The target is cytokinin riboside 5'-monophosphate phosphoribohydrolase.

Target sequence: MGSLQHVAVFTGSSVGHAPAYGDAAESFGRDLAEAGVGIVFGGGRVGLMGRLADGALAGGGQVHGVMPRSLVDREIAHKGLTKLQIVGTMHERKAAMAAAADAFVALPGGAGTLEELFEAWTWQQLGLHDKPVALLDVDGFWKPLVRMVDHMVSTGFLAGSFRDALLVVPDAAALLAAVGAWQPPRHKWSRPEAGRLGPAPPADGWPRR

Starting minibinder sequence: MSKEDQALMQVALDFAANPSPAERALIEQAFRRGVDEMVPERHPDGSITSVFMNKNGSFKVVRDKDGNVSGTERR

Folding the sequences together gives this model.
């Protein structure tokens, strides 16, 4: 119930076209920190990443950035980081974020945010981790995605149990409550009633080169 | 030192804010050992020194009451 210690956060490098996105990112970071929950993110200080980190620092929380060595110059590390972890590749970045976190949350963002979200979510579906994946729905930003996901379920391309496992929450308090009640879905590899020889999950829950 | 290490060392220098030449030299020493992780430590006087870690251990920049800096290694 109260075992959530770190949340990996995916979000955009811009602030979008409404103040609500930045305000929500900052409040989310602050509210997590005040609840004793640290953040793990890309480590930059621009866009919603910067607002999130500012909020977490204002709440006295842990702010853990993960950056590829080759991108440190471009990504403009946040000066308030309480830890900066350097990795060799983008794949290692995602693996390190996943290893450090107990849950994943996507804030508003663009295609890169969607890529990170879907990787974490599909890895959950495959049984490569048993951690919750959530959308922070600021002013309905995620409604179009949820409609598309519901369409995937209705047309038979996504099992309803995986849709039910995807959390959609308005704020940090709702996230904490939802994670506390969350149970992992039955994974694609786990079929005890079938008695089959499926491929073993990867050893670390994220792909390696 | 590679371009990538130079950029990363600049991040460490920015954490330290106005580092002395001695502190810069210690940060450079940390980077010659290799840096996979850094943890800025914030002190009551407002100053910041960092712990630099790699797979072999840590290198900590330490400041005494007179402002003199030194490096401490641990495995």
């Amino acid at each position: 119930m109260g075992s959530l210690q770190h949340v990996a956060v995916f979000t955009g490098s811009s602030v979008g076209h409404a103040p609500a996105y930045g305000d929500a990112a900052e409040s989310f970071g602050r509210d997590l920190a005040e609840a004793g929950v640290g953040i793990v993110f890309g480590g930059g200080r621009v866009g919603l990443m910067g607002r999130l980190a500012d909020g977490a620092l204002a709440g006295g929380g842990q702010v853990h950035g993960v950056m590829p060595r080759s991108l440190v110059d471009r990504e403009i590390a946040h000066k308030g980081l309480t830890k900066l972890q350097i990795v060799g590749t983008m794949h290692e970045r995602k693996a390190a974020m996943a290893a450090a976190a107990d849950a994943f949350v996507a804030l508003p963002g663009g295609a890169g945010t969607l890529e990170e979200l879907f990787e974490a979510w599909t890895w959950q579906q495959l049984g490569l981790h048993d951690k919750p994946v959530a959308l922070l729905d600021v002013d309905g930003f995620w409604k179009p995605l949820v409609r598309m996901v519901d369409h995937m379920v209705s047309t038979g391309f996504l099992a309803g149990s995986f849709r039910d496992a995807l959390l959609v929450v308005p704020d940090a308090a709702a996230l904490l409550a939802a994670v506390g009640a969350w149970q992992p879905p039955r994974h694609k590899w786990s079929r005890p009633e079938a008695g089959r020889l499926g491929p073993a999950p990867p050893a670390d829950g994220w792909p390696r080169r | 030192m590679s371009k990538e290490d130079q950029a990363l060392m600049q991040v460490a220098l920015d954490f330290a804010a106005n580092p002395s030449p001695a502190e810069r030299a210690l940060i450079e020493q940390a980077f010659r050992r290799g840096v996979d992780e850094m943890v800025p430590e914030r002190h009551p006087d407002g100053s910041i020194t960092s712990v630099f870690m790699n797979k072999n251990g840590s290198f900590k920049v330490v400041r005494d009451k007179d402002g003199n800096v030194s490096g401490t290694e641990r495995r």

All structures and outcomes described here are computed predictions, and none has been checked by experiment.

The first mutant changes binder glutamate 37 to aspartate and ranks far worse than the starting sequence, which remains the working design. Glu37, in the binder's first strand, forms a salt bridge with target Lys83, whereas the shorter Asp37 lies near the like-charged target Glu92. Binder Pro40 gains contact with target Leu84, but Val11 leaves target Ala77, and backbone hydrogen bonds to target Leu84 and Ile86 disappear. Disrupted strand pairing may account for the decline.

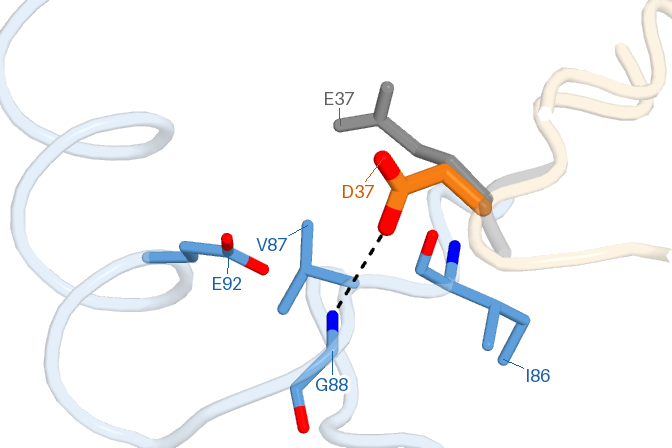
Glutamate 37 to aspartate near target Ile86, Val87 and Glu92, with the old binder laid onto the new pose (old side chain gray, new orange, target residues blue). The close-ups each come from a single predicted structure, whose polar contacts are dashed; some don't hold up in repeat predictions, and the text doesn't count them.

Mutating valine 35 to tyrosine greatly reduces predicted binding. This loop residue hydrogen-bonds to target Arg69 through its backbone. Tyrosine could in principle do the same, so that contact does not explain why the mutant cannot be placed reliably.

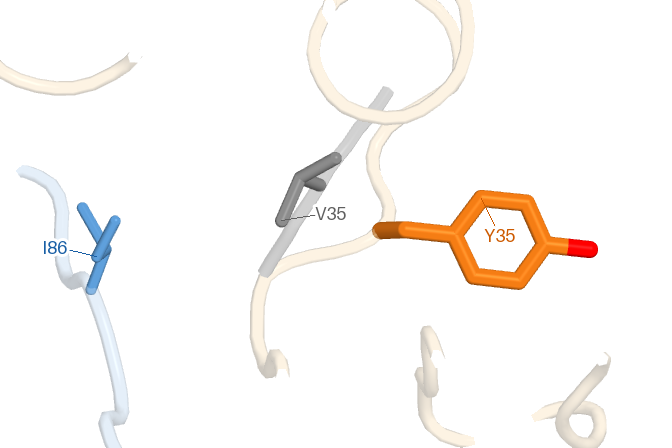
Valine 35 to tyrosine beside target Ile86.

With phenylalanine 15 changed to leucine, the design is expected to be a much weaker binder. Phe15, in the first helix, rests against target Lys79 and Leu81, while the mutant has no well-defined binding mode. Leucine is also hydrophobic but may lack the ring's reach and flat surface.

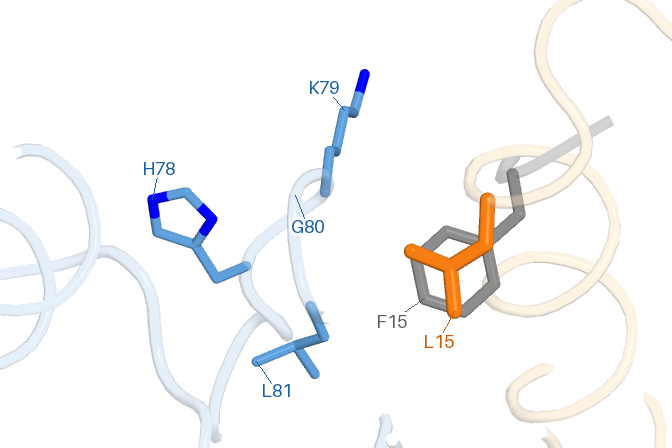
Phenylalanine 15 to leucine near target His78, Lys79 and Leu81.

The next mutant combines leucine 8 to methionine, phenylalanine 15 to leucine and arginine 42 to asparagine, and ranks far worse. In the working design, helical Leu8 lies against target Val72 and Ile86, and strand residue Arg42 grazes target Lys79 and Gly80. The mutant's placement is uncertain. Leu15 is damaging alone, so little can be inferred about the other mutations.

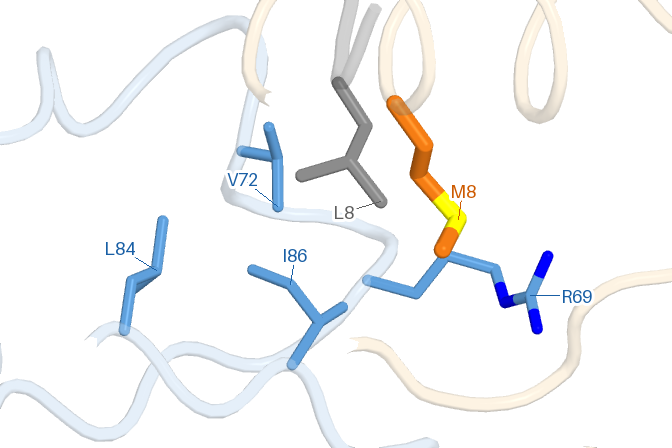
Leucine 8 to methionine near target Arg69, Val72, Leu84 and Ile86.

Predicted binding falls sharply when glutamate 37 becomes isoleucine. Isoleucine generally suits a strand but cannot form the salt bridge with target Lys83, and no dependable arrangement of the complex emerges.

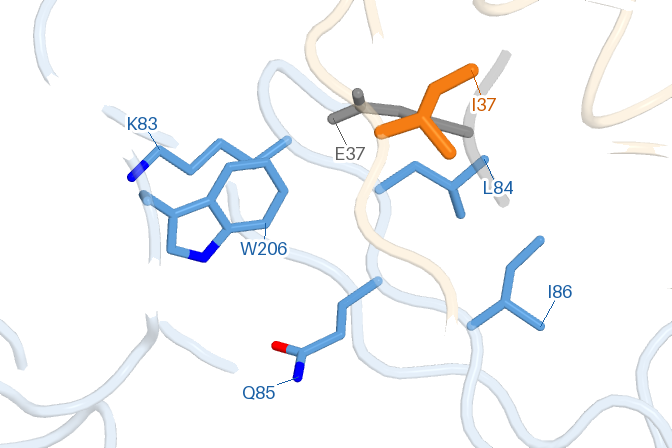
Glutamate 37 to isoleucine beside target Lys83 to Ile86 and Trp206.

Together, glutamate 4 to aspartate, aspartate 36 to glutamate and valine 39 to isoleucine rank far worse. The shorter Asp4 only brushes target Arg69 and Ser70, against which Glu4 packs from the first helix. In the strand, Glu36 keeps the backbone bond to target Ile86 but loses the salt bridge with Arg69, and Ile39 touches target Lys83 as valine does. A looser hold on Arg69 is a plausible cause, though no mutation is isolated.

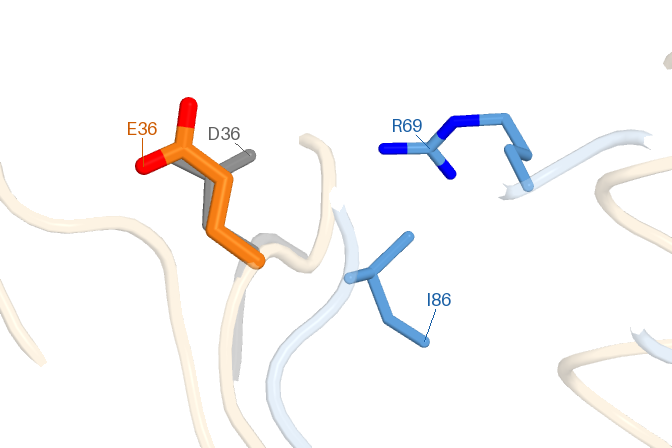
Aspartate 36 to glutamate near target Arg69 and Ile86.

A mutant carrying glutamate 4 to leucine, phenylalanine 15 to isoleucine and methionine 38 to lysine is expected to be a far weaker binder. Its position on the target is unresolved. Besides altering the helix contacts, it introduces a charge where strand residue Met38 packs and pairs with the hydrophobic target Leu84. Any of these changes could be responsible.

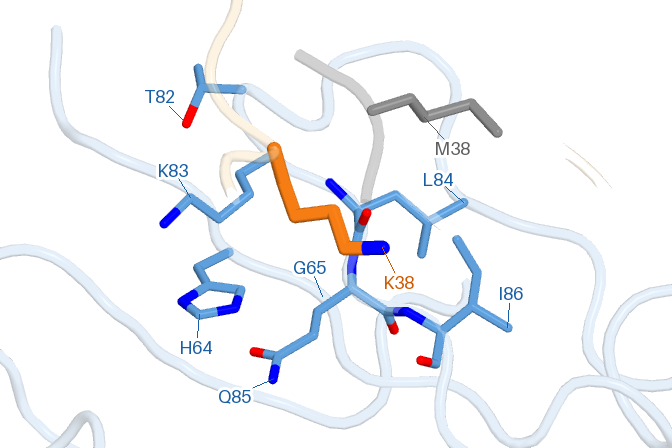
Methionine 38 to lysine, laid onto the earlier pose, near target His64, Gly65 and Thr82 to Ile86.

Glutamate 37 to leucine also ranks far worse. Like isoleucine, leucine offers no polar group to replace the interaction with target Lys83, and the binder finds no convincing position.

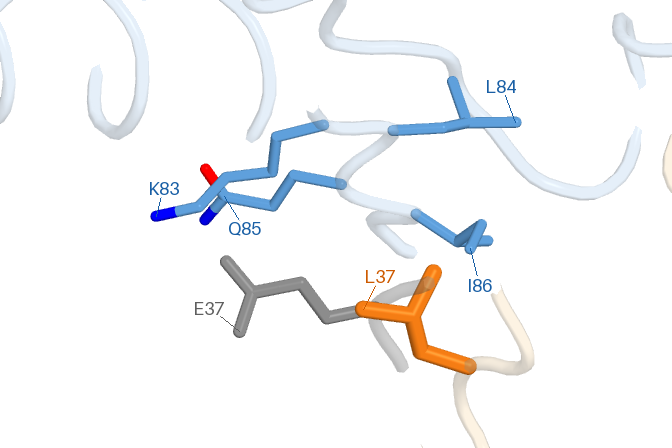
Glutamate 37 to leucine, laid onto the earlier pose, beside target Lys83 to Ile86.

Changing glutamate 37 to tyrosine leaves predicted binding much reduced. Tyrosine supplies a ring and a hydroxyl but no charge to pair with target Lys83. The modelled complex is too uncertain to reveal any replacement contacts.

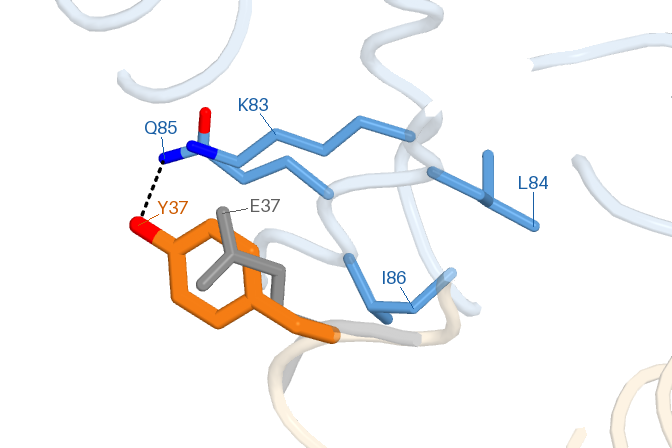
Glutamate 37 to tyrosine beside target Lys83 to Ile86.

The mutant with phenylalanine 15 changed to glutamine ranks far below the working design. A flexible polar side chain replaces the ring lying against target Lys79 and Leu81, and no clear binding mode remains. With the leucine result, this suggests that the site favors a large aromatic surface.

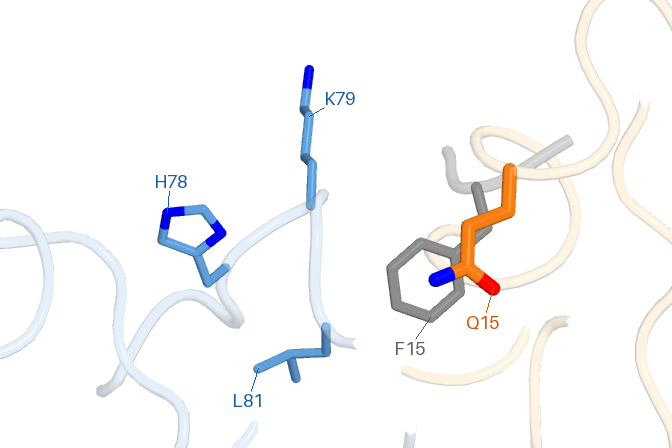
Phenylalanine 15 to glutamine near target His78, Lys79 and Leu81.

Combining leucine 8 to tyrosine, valine 35 to phenylalanine and aspartate 36 to tryptophan strongly reduces predicted binding. The mutant cannot be docked with confidence. Its bulky rings may crowd the region around target Arg69, Val72 and Ile86, and the salt bridge from Asp36 is no longer possible, but these effects cannot be separated.

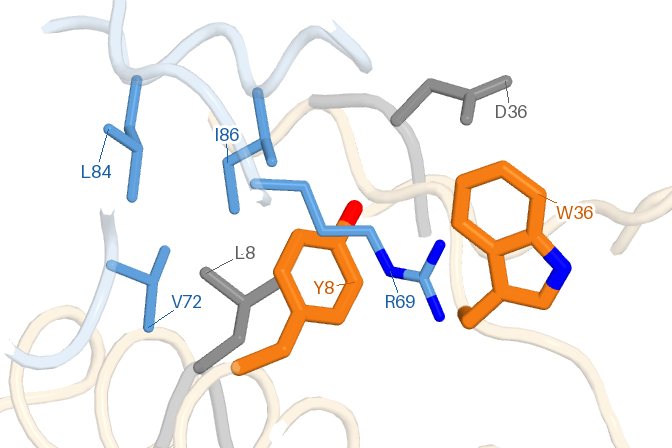
Leucine 8 to tyrosine and aspartate 36 to tryptophan near target Arg69, Val72, Leu84 and Ile86.

Leucine 8 to lysine alone is expected to give a much weaker binder. No reliable complex is obtained, probably because a positive charge is ill suited to the hydrophobic target Val72 and Ile86, with Arg69 close by.

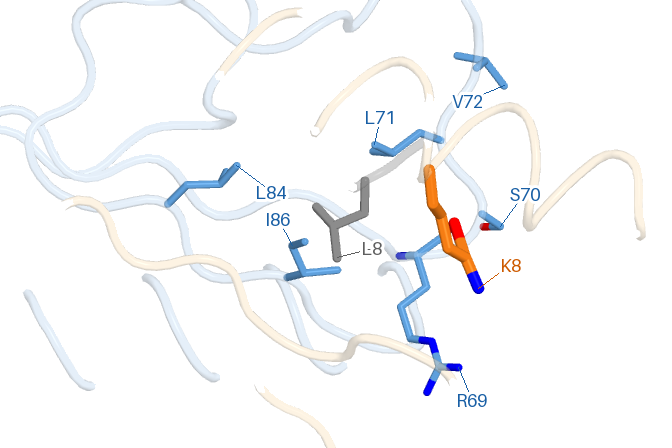
Leucine 8 to lysine near target Arg69 to Val72, Leu84 and Ile86.

Mutating glutamate 37 to tryptophan improves predicted binding, and this mutant becomes the working design. The binder shifts, and in place of the salt bridge with target Lys83, Trp37 packs against target Val87 and hydrogen-bonds to Glu92. Binder Met38 now packs and pairs with target Ile86, formerly the partner of Asp36, which indicates that the strand has slid by two residues. In the helix, Glu4 gains a salt bridge with target Arg69, while contacts with target Ser70, Asp73 and Ala77 are lost. The indole's broad surface and NH donor may fit this new alignment in a way that the other replacements, including tyrosine, do not.

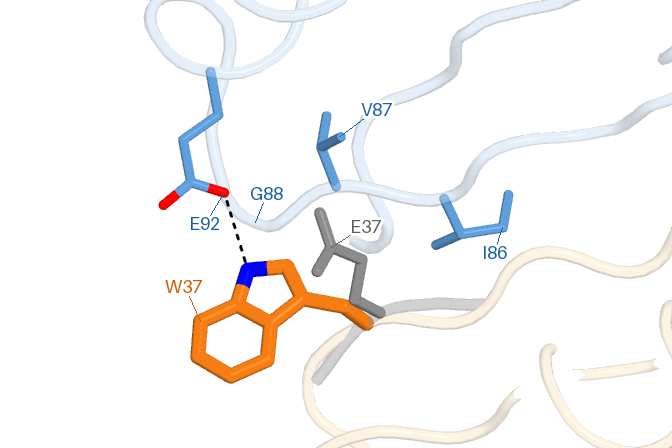
Glutamate 37 to tryptophan near target Ile86, Val87 and Glu92, with the old binder laid onto the new pose.

On the Trp37 background, leucine 8 to glutamine, aspartate 36 to serine and arginine 42 to lysine together rank far worse. Before mutation, Leu8 contacts target Ile86, Asp36 only skims target Arg69 and Gly88, and Arg42 hydrogen-bonds to the backbone of target Leu81 and Thr82. Afterwards the binder's placement is unclear. A polar residue at position 8 may contribute, in keeping with the lysine result.

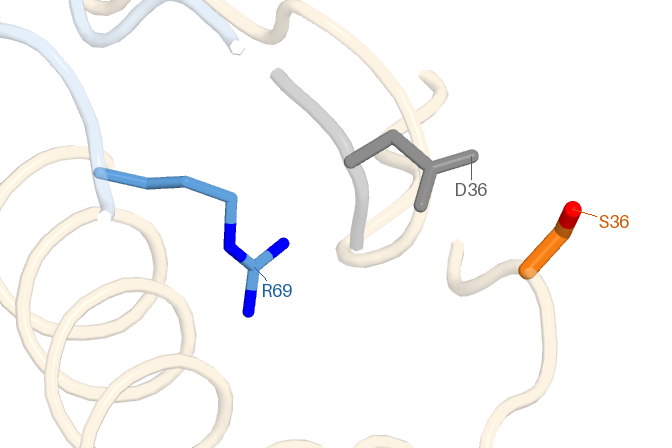
Aspartate 36 to serine, laid onto the earlier pose, near target Arg69.

Predicted binding is greatly reduced by the combination of alanine 7 to arginine, glutamate 41 to alanine and proline 44 to leucine. In the helix, Arg7 turns a marginal contact with target Asp73 into a salt bridge, but neighboring Leu8 loses target Ile86. In the strand, Ala41 still touches target Lys83, although without glutamate's complementary charge, and loop residue Leu44 loses proline's faint contact with target Gln62. The new salt bridge evidently does not offset the other changes.

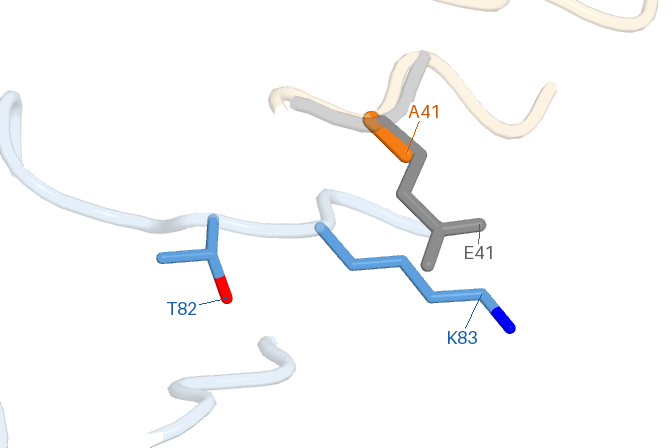
Glutamate 41 to alanine beside target Thr82 and Lys83.

A mutant with alanine 17 to glycine, tryptophan 37 back to glutamate and proline 40 to leucine ranks far better and becomes the working design. Loop position 17 has no steady target contact before or after. Glu37 stays against target Val87 but trades the hydrogen bond to Glu92 for a nearby like charge, so that repulsion alone is unlikely to explain the Asp37 result. Leu40 packs and pairs with target Leu84 as proline does, and binder Asp36 gains a backbone hydrogen bond to target Arg69. Unlike proline, leucine has a backbone NH and fits a regular strand well, which may stabilize the shifted pairing, but its contribution is not isolated.

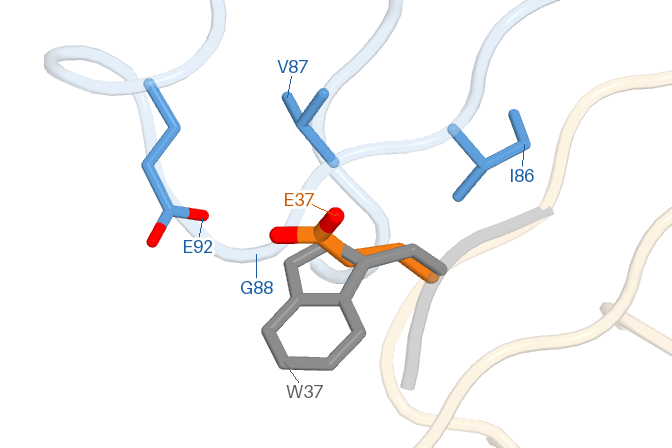
Tryptophan 37 to glutamate near target Ile86, Val87 and Glu92.

This mutant is the best design overall. It differs from the start only by Gly17 and Leu40, yet ranks far better and has a confidently predicted interface.

Final sequence: MSKEDQALMQVALDFAGNPSPAERALIEQAFRRGVDEMVLERHPDGSITSVFMNKNGSFKVVRDKDGNVSGTERR

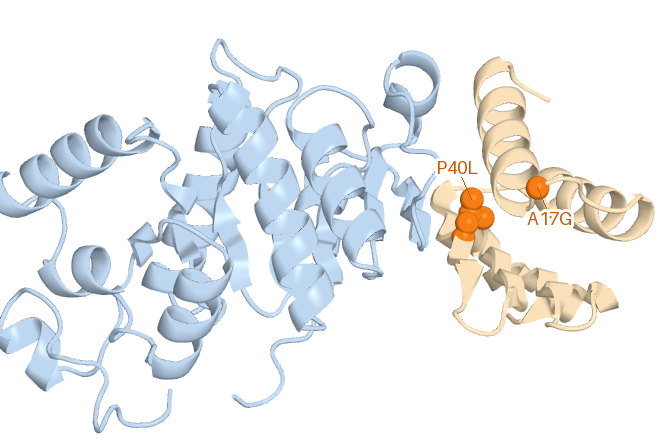
The whole final complex, with the target pale blue, the binder pale orange and side chains that differ from the start as orange spheres.

The predictions favor a binder strand that pairs along target Thr82 to Ile86. Hydrophobic Met38 and Leu40 bond to the backbone of target Ile86 and Leu84 and pack against them, while Arg42 bonds to the backbone of target Leu81 and Thr82. Between them, Val39 lies against target Lys83 and Gln85, and Glu41 against Lys83. Target Arg69 is best met by acidic Glu4 and Asp5, supported by backbone bonds from Val35 and Asp36. The helix also needs an aliphatic Leu8 against target Arg69 and Val72, and an aromatic Phe15, now against target Leu84.

At binder position 37, glutamate and tryptophan are both accommodated beside target Val87, whereas aspartate, isoleucine, leucine and tyrosine are disfavored in the starting design. The predictions also argue against a charge at position 8, loss of the ring at 15 and tyrosine at 35, although these mutations are assessed only before the strand shifts.